Mutations in a minibinder against a Bacteroidales ferritin-like protein

A lone tryptophan stood out among the residues of the site examined here, a largely helical surface on a ferritin-like protein from Bacteroidales. The binder was an 85-residue miniprotein. All structures and effects on binding came from calculation, with no experiment behind them.

Target sequence, possibly one domain of the protein: MKNLEVIGLKKNKKVTDALHQLLADYHIYYANLRGYHWNIKGCGFFSMHAKFEELYDAASEEIDVIAERLLQLDEIPENKIDKLALQAKLTAKGQPEPSEEMIKDVMEDLKYIIAAVRHLVELTDEAGDTVTNDIMMGILPSLEKKVWMINAFRS

Starting binder sequence: GIFEKVENGYPNPLNREVFRVAVDRYKRGDFEGMARYLKEASKRISPEESRDIRHSIMFLLAFEDDITPEEYLFLLREVLNYPRR

Computed backbone of the complex, before any changes:
Amino acid sequence: MKNLEVIGLKKNKKVTDALHQLLADYHIYYANLRGYHWNIKGCGFFSMHAKFEELYDAASEEIDVIAERLLQLDEIPENKIDKLALQAKLTAKGQPEPSEEMIKDVMEDLKYIIAAVRHLVELTDEAGDTVTNDIMMGILPSLEKKVWMINAFRS
Amino acid sequence: GIFEKVENGYPNPLNREVFRVAVDRYKRGDFEGMARYLKEASKRISPEESRDIRHSIMFLLAFEDDITPEEYLFLLREVLNYPRR
Repeated sequence: MKNLEVIGLKKNKKVTDALHQLLADYHIYYANLRGYHWNIKGCGFFSMHAKFEELYDAASEEIDVIAERLLQLDEIPENKIDKLALQAKLTAKGQPEPSEEMIKDVMEDLKYIIAAVRHLVELTDEAGDTVTNDIMMGILPSLEKKVWMINAFRS
Repeated sequence: GIFEKVENGYPNPLNREVFRVAVDRYKRGDFEGMARYLKEASKRISPEESRDIRHSIMFLLAFEDDITPEEYLFLLREVLNYPRR
């Protein structure tokens, strides 16, 4: 018996397609943060090195949340890295220099992810997928606060 | 936590002490005391070391969930923008 039958939810292709897209993009976001962690140098090295690690660990946790929700919706989350990279719309970043460019790139990634999460809030509301909606609403405030605080730091 | 991890990354023991004392004051909510301490400590370390520590603290605070926007802007002004002459 399918999970959707037991929980009484009709599968919604728009929701599951958007979750698959977000999963792929979160993998790129995660990889970008790891690269910043490896390559950061100069003023503020110790704090940025440690913080980028904390951020990619958090992104890894969110990847797991998204993947497990897909499984609960009777979908199979993609785990082949080449397919995830082809699906993703976020740009895999190289080694931006100086560290200010890394922060700028994090902000661009967050901008895209926030928009994708907002889109999922809309889709899940229309679909009556209350649990996916709640998951997306749980992610959004933290992301928006970080954008604002980082933007203030950069001023 | 992340503050202790960053503190332990500084090779100079004086820089570790400056970082730790400043962060302890932040954690107690003594934002003015943190800023005053960093200003006084800047006289005991090189300008480069002072800038690094101050920048590092403010960068980490940008990601803290416990600080309000008003508190962050106060610290940003007091910690990063004091004149150097």

Each trial placed one or two mutations in the template, meaning the best binder so far, and was compared with it. The first template was the starting binder, which had no reliably modelled position on the target.

Trial 1. Valine in place of Lys5, in the binder's first helix, was predicted to be harmless. Trading a long, charged side chain for a small hydrophobic one left the binding mode as uncertain as before, and the template was unchanged.

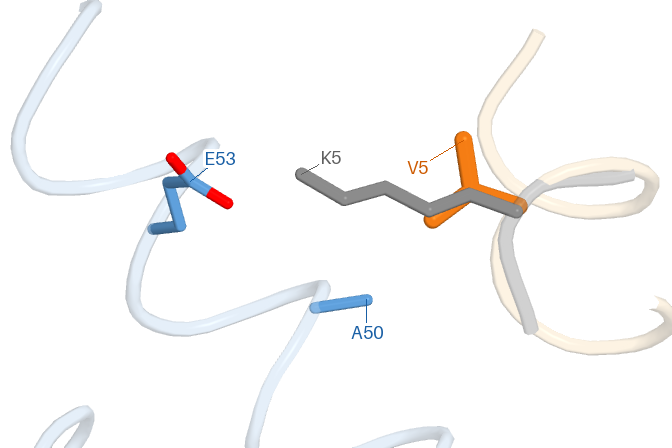
Valine in place of binder Lys5 beside target Ala50 and Glu53, with the old side chain gray, the new one orange and target residues blue. In every panel, a dashed line is a polar contact in that particular model; only those that persist from model to model count as bonds in the text.

Trial 2. Alanine in place of Asp65 was predicted to impair binding. It removed a negative charge from a binder loop, but neither version docked convincingly, so no contact could account for the decline.

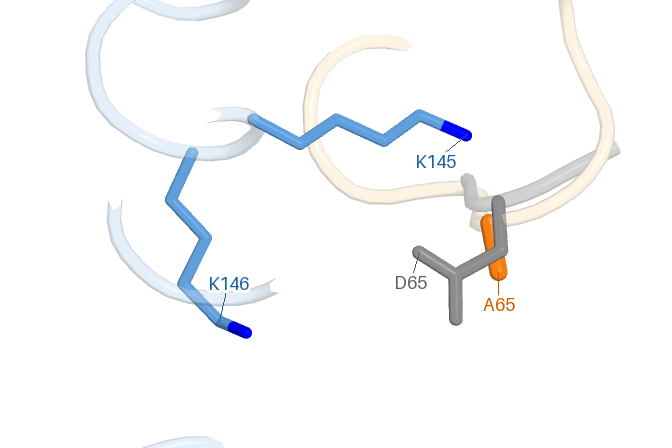
Alanine in place of binder Asp65, with target Lys145 and Lys146.

Trial 3. Tryptophan in place of Ile2 gave a poorer predicted binder. The large ring at the start of the first helix found no dependable seat on the target, and isoleucine was retained.

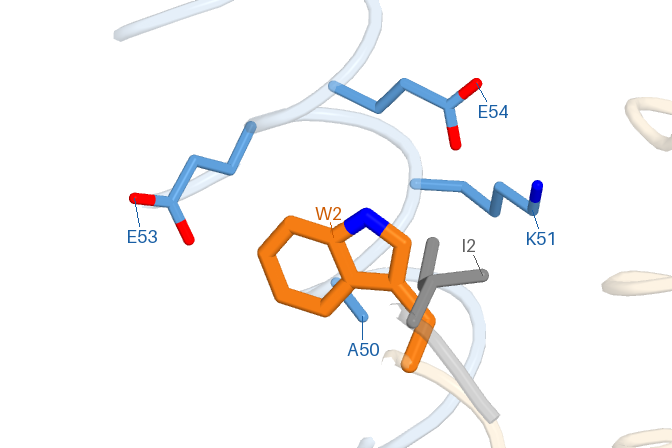
Tryptophan in place of binder Ile2, with target Ala50, Lys51, Glu53 and Glu54.

Trial 4. Glutamate in place of Ser56 was predicted to be harmful. It added length and negative charge to the binder's fourth helix, although with the complex unresolved, neither property could be blamed.

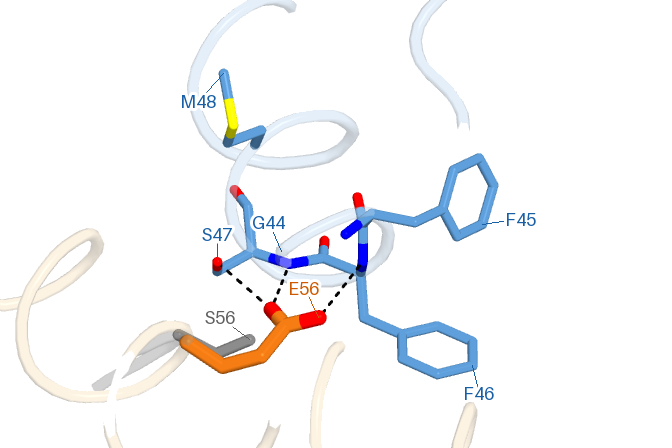
Glutamate in place of binder Ser56, with target residues Gly44 to Met48.

Trial 5. Valine in place of Ala62, together with tyrosine in place of Phe63, was predicted to destabilize the complex. The pair added a branched side chain and a hydroxyl to the fourth helix. The binder's placement remained doubtful, and the two effects could not be separated.

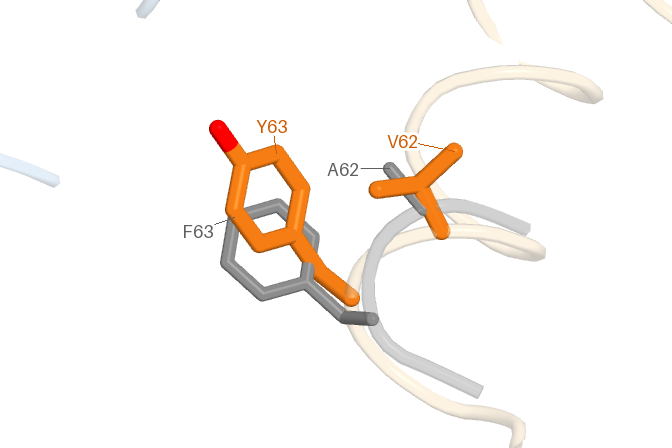
Valine in place of binder Ala62 and tyrosine in place of Phe63, with no target residue near enough to draw.

Trial 6. Tyrosine in place of Phe63, now alone, was predicted to impair binding. The extra hydroxyl was therefore unfavorable even without the neighboring valine, though there was no trustworthy interface to show why.

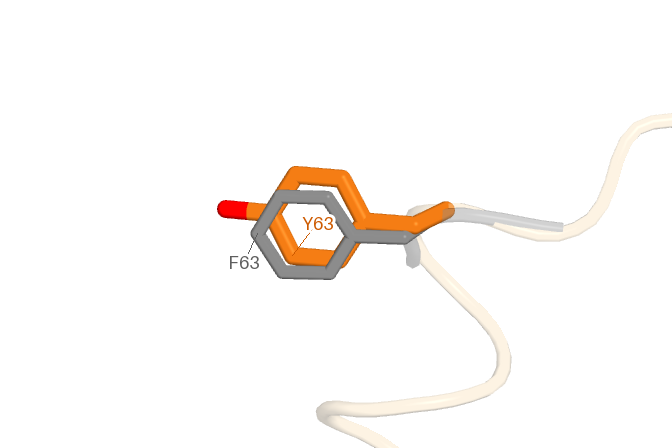
Tyrosine in place of binder Phe63, with no target residue in drawing range.

Trial 7. Phenylalanine in place of Tyr10 and threonine in place of Ser56 made a poorer predicted binder. One took a hydroxyl from a loop and the other added a methyl to the fourth helix. Both were conservative, and the unsettled model left the loss unexplained.

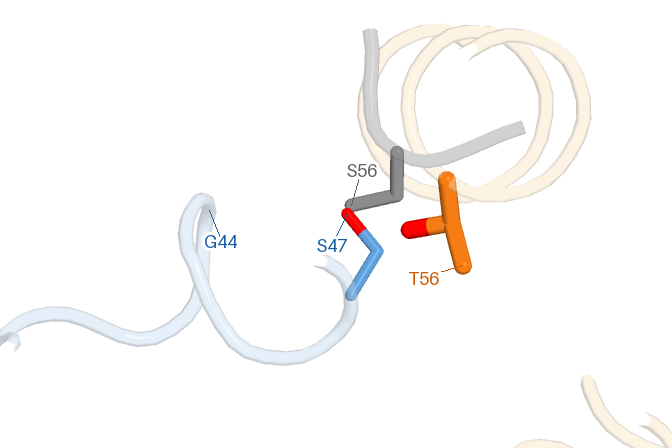
Threonine in place of binder Ser56, with target Gly44 and Ser47.

Trial 8. Histidine in place of Lys5, combined with methionine in place of Tyr72, was predicted to be harmful. The first helix lost a full positive charge and the fifth an aromatic ring. No credible binding mode emerged to distinguish their roles.

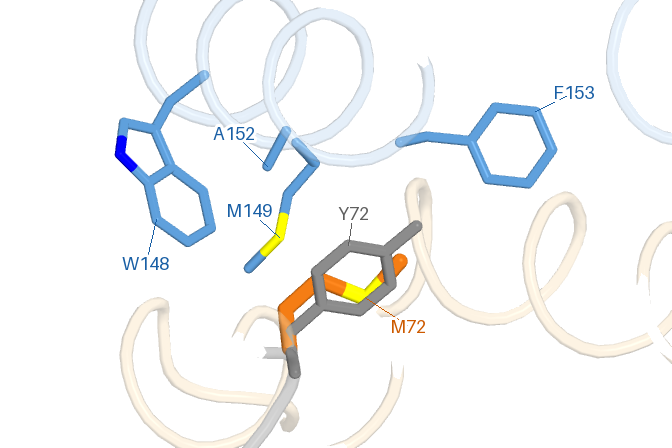
Methionine in place of binder Tyr72, with target Trp148, Met149, Ala152 and Phe153.

Trial 9. Valine in place of Phe59 and arginine in place of Tyr72 were together predicted to impair binding. Removing rings from the fourth and fifth helices may have cost useful hydrophobic surface, but no firm contacts were available to support that inference.

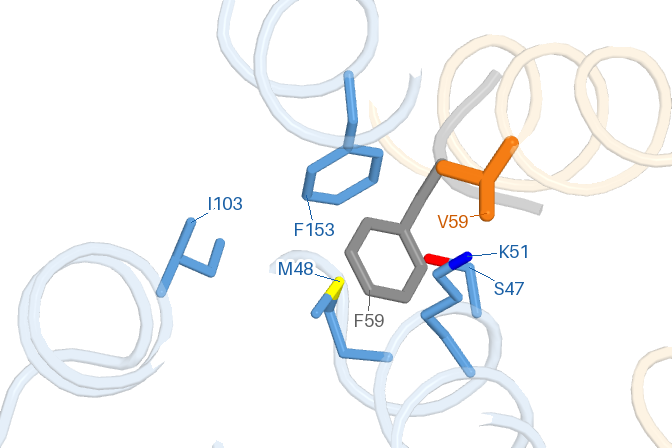
Valine in place of binder Phe59, with target Ser47, Met48, Lys51, Ile103 and Phe153.

Trial 10. Arginine in place of Tyr10 was predicted to destabilize the complex. A flexible, charged side chain replaced a ring in the loop after the first helix. The binder still lacked a defined position, so the cause was unclear.

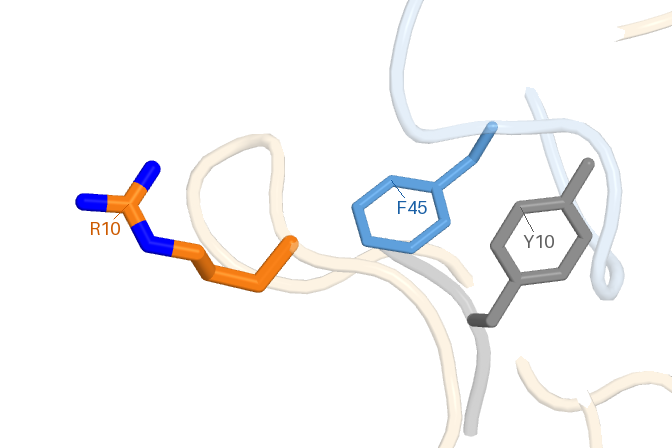
Arginine in place of binder Tyr10, with target Phe45 and the old binder overlaid on the new pose.

Trial 11. Tryptophan in place of Phe59, paired with glutamate in place of Leu60, yielded a poorer predicted binder. A hydrophobic stretch of the fourth helix gained both bulk and charge, without any dependable contacts appearing. The starting binder remained the template.

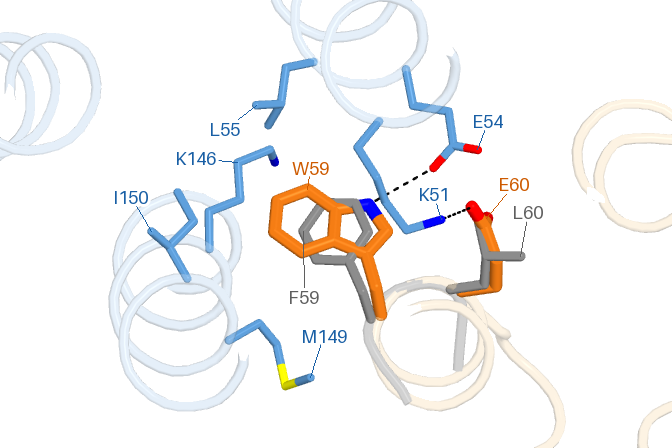
Tryptophan in place of binder Phe59 and glutamate in place of Leu60, with target residues including Lys51, Leu55, Met149 and Ile150.

Trial 12. Leucine in place of Pro69 and phenylalanine in place of Tyr72 were predicted to improve binding greatly. The previously unplaced binder now settled with its fifth helix against the target's last helix. Binder Leu69 rested on the target's tryptophan, Trp148, while Phe72 lay against target Met149, Ala152 and Phe153. Leucine plausibly offered the indole more nonpolar surface than proline could, and phenylalanine may have avoided burying a hydroxyl among hydrophobic residues. Neither mutation was tried alone, so the gain belonged to the pair. Both entered the template.

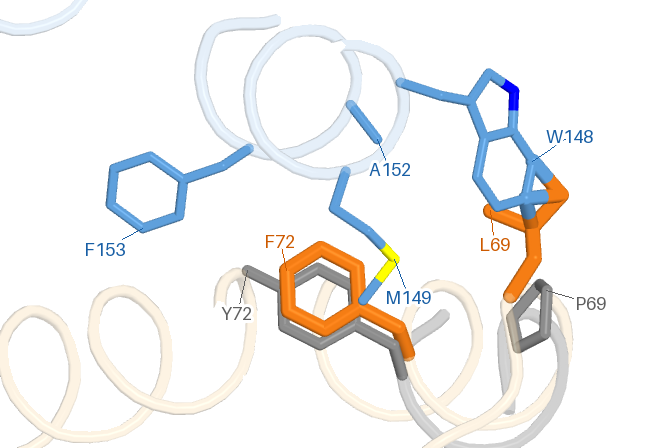
Leucine in place of binder Pro69 and phenylalanine in place of Tyr72, with target Trp148, Met149, Ala152 and Phe153.

Trial 13. Phenylalanine in place of His55, in the fourth helix, was predicted to be helpful. Histidine had touched target Cys43 and Phe153. Phenylalanine kept both partners and also reached target Gly44 and Met48. The larger, nonpolar ring probably filled the space between the target's loop and helices more completely, at a lower cost of shedding water. This variant became the template.

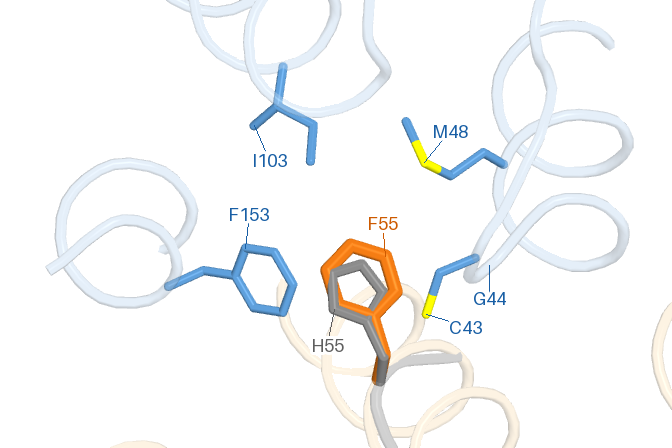
Phenylalanine in place of binder His55, with target Cys43, Gly44, Met48, Ile103 and Phe153.

Trial 14. Leucine in place of Met58, one helical turn further on, was predicted to impair binding. Both side chains leaned on target Phe153, so the contacts did not explain the difference. Unbranched methionine may simply have conformed better to the ring, and it was kept.

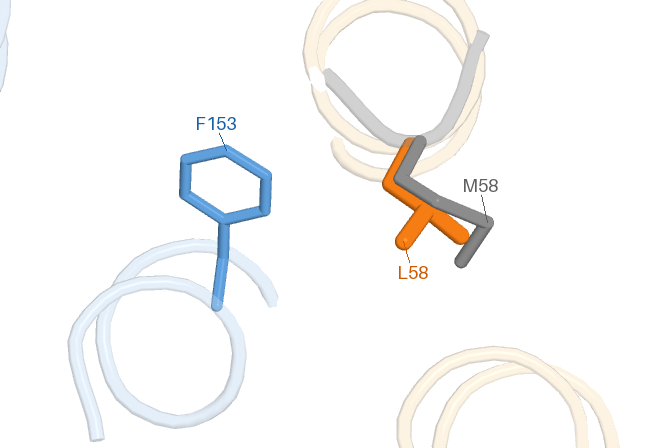
Leucine in place of binder Met58, with target Phe153.

Trial 15. Lysine in place of Phe59 was predicted to destabilize the complex severely. The phenylalanine had projected from the fourth helix to meet target Ser47, Met48, Lys51, Ile103 and Phe153. With lysine, the binder could no longer be placed reliably at all. The likely cause was the loss of a well-fitting ring, compounded by a positive charge in a mostly nonpolar pocket beside the target's own lysine. The mutation was discarded.

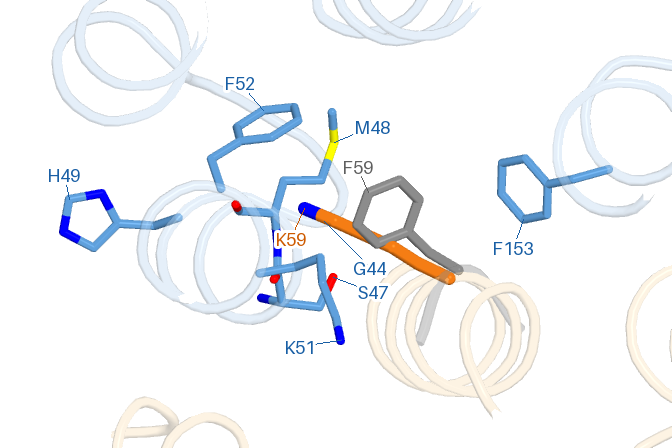
Lysine in place of binder Phe59, with target residues including Ser47, Met48, Lys51 and Phe153.

Trial 16. Isoleucine in place of Phe72 produced a much poorer predicted binder. Whereas the ring had spanned target Met149, Ala152 and Phe153, isoleucine reached only Met149. Binder Ala62 also lost its contact with Met149, suggesting that the disturbance spread to the neighboring helix. Hydrophobicity alone was apparently insufficient here, and the reach and flat shape of phenylalanine seemed to matter. Phe72 stayed.

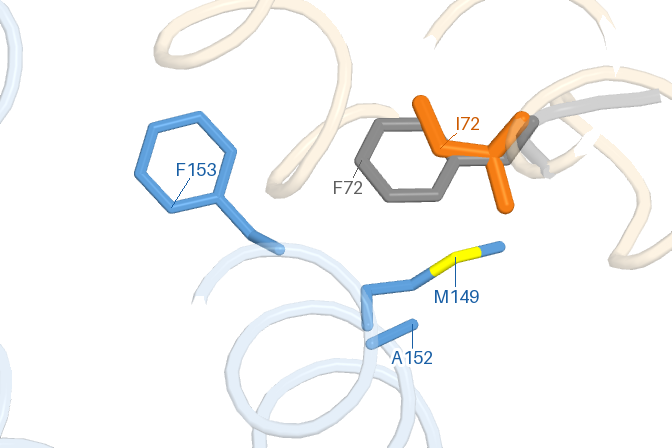
Isoleucine in place of binder Phe72, with target Met149, Ala152 and Phe153.

Trial 17. Arginine in place of Tyr82, in the binder's C-terminal tail, was predicted to stabilize the complex. Tyrosine had made no persistent contact with the target, whereas arginine formed a hydrogen bond to the backbone of target Phe153. That residue lay at the end of a helix, where carbonyl groups often lack partners, so a long, positively charged donor plausibly suited it. The mutation was carried into the template.

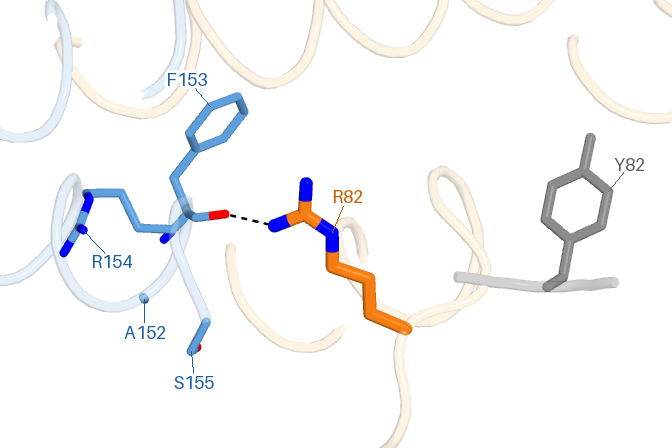
Arginine in place of binder Tyr82, with target residues Ala152 to Ser155.

Trial 18. Phenylalanine in place of Ile2, along with arginine in place of Tyr10, was predicted to be very harmful. Binder Ile2 had nestled against target Ala50, Lys51 and Glu54, and Tyr10 against target Phe46. The variant had no well-defined binding mode. A ring at position 2 may have been too bulky, and arginine may have been a poor substitute for an aromatic contact. Both ideas agreed with trials 3 and 10, but neither mutation was isolated on this template, and both were dropped.

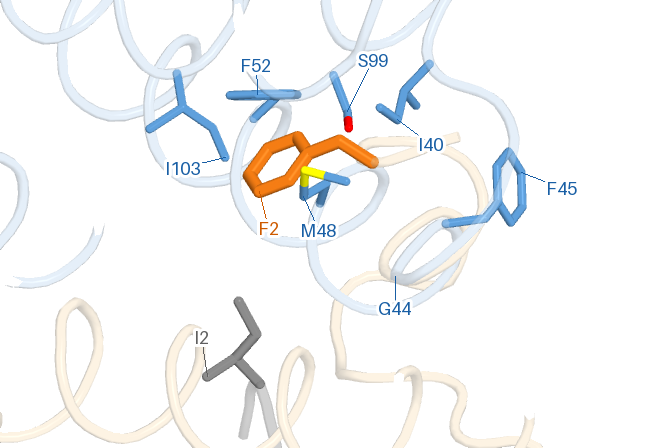
Phenylalanine in place of binder Ile2, with target residues including Phe45, Met48, Phe52 and Ile103.

The best design was that of trial 17, which differed from the start by Phe55, Leu69, Phe72 and Arg82. It was a far better predicted binder, with a confidently modelled interface.

Final binder sequence: GIFEKVENGYPNPLNREVFRVAVDRYKRGDFEGMARYLKEASKRISPEESRDIRFSIMFLLAFEDDITLEEFLFLLREVLNRPRR

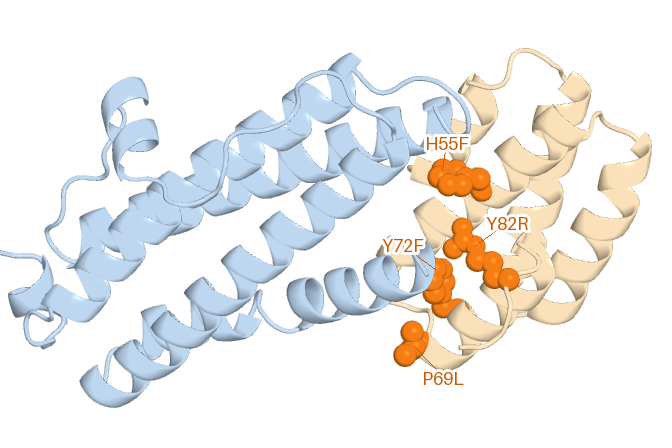
The whole final complex, with the target pale blue, the binder pale orange and the side chains that differ from the start as orange spheres.

The predictions favored a hydrophobic core built around target Phe153, which was contacted by binder Phe55, Met58, Phe59, Phe72 and Leu76. Phenylalanine was the preferred side chain at binder positions 55, 59 and 72, and flexible methionine at 58. The core extended through binder Leu69 on target Trp148, and through binder Phe63 against target Lys51, Leu55, Lys146 and Ile150. At the binder's N-terminal end, Ile2 lay on the helix bearing target Ala50, while Val6, Tyr10 and Pro11 covered target Phe46.

Polar contacts completed the modelled interface. Binder Arg82 bonded to the backbone of target Phe153, binder Asp52 to that of target Gly44, and binder Ser56 to target Ser47. Binder Lys5 formed a salt bridge with target Glu53, and the backbone of binder residues 64, 65 and 67 accepted hydrogen bonds from target Lys145. Of these, only the arginine was supported by a single mutation in a well-defined complex.

The predictions argued most clearly against lysine at binder position 59 and against branched aliphatic replacements at 72 and 58. With less structural support, they also disfavored large rings at 2, arginine at 10, glutamate at 56, tyrosine at 63 and alanine at 65. Overall, they favored closely fitting nonpolar side chains over the target's hydrophobic patch, with charges and hydrogen-bonding groups kept to its rim.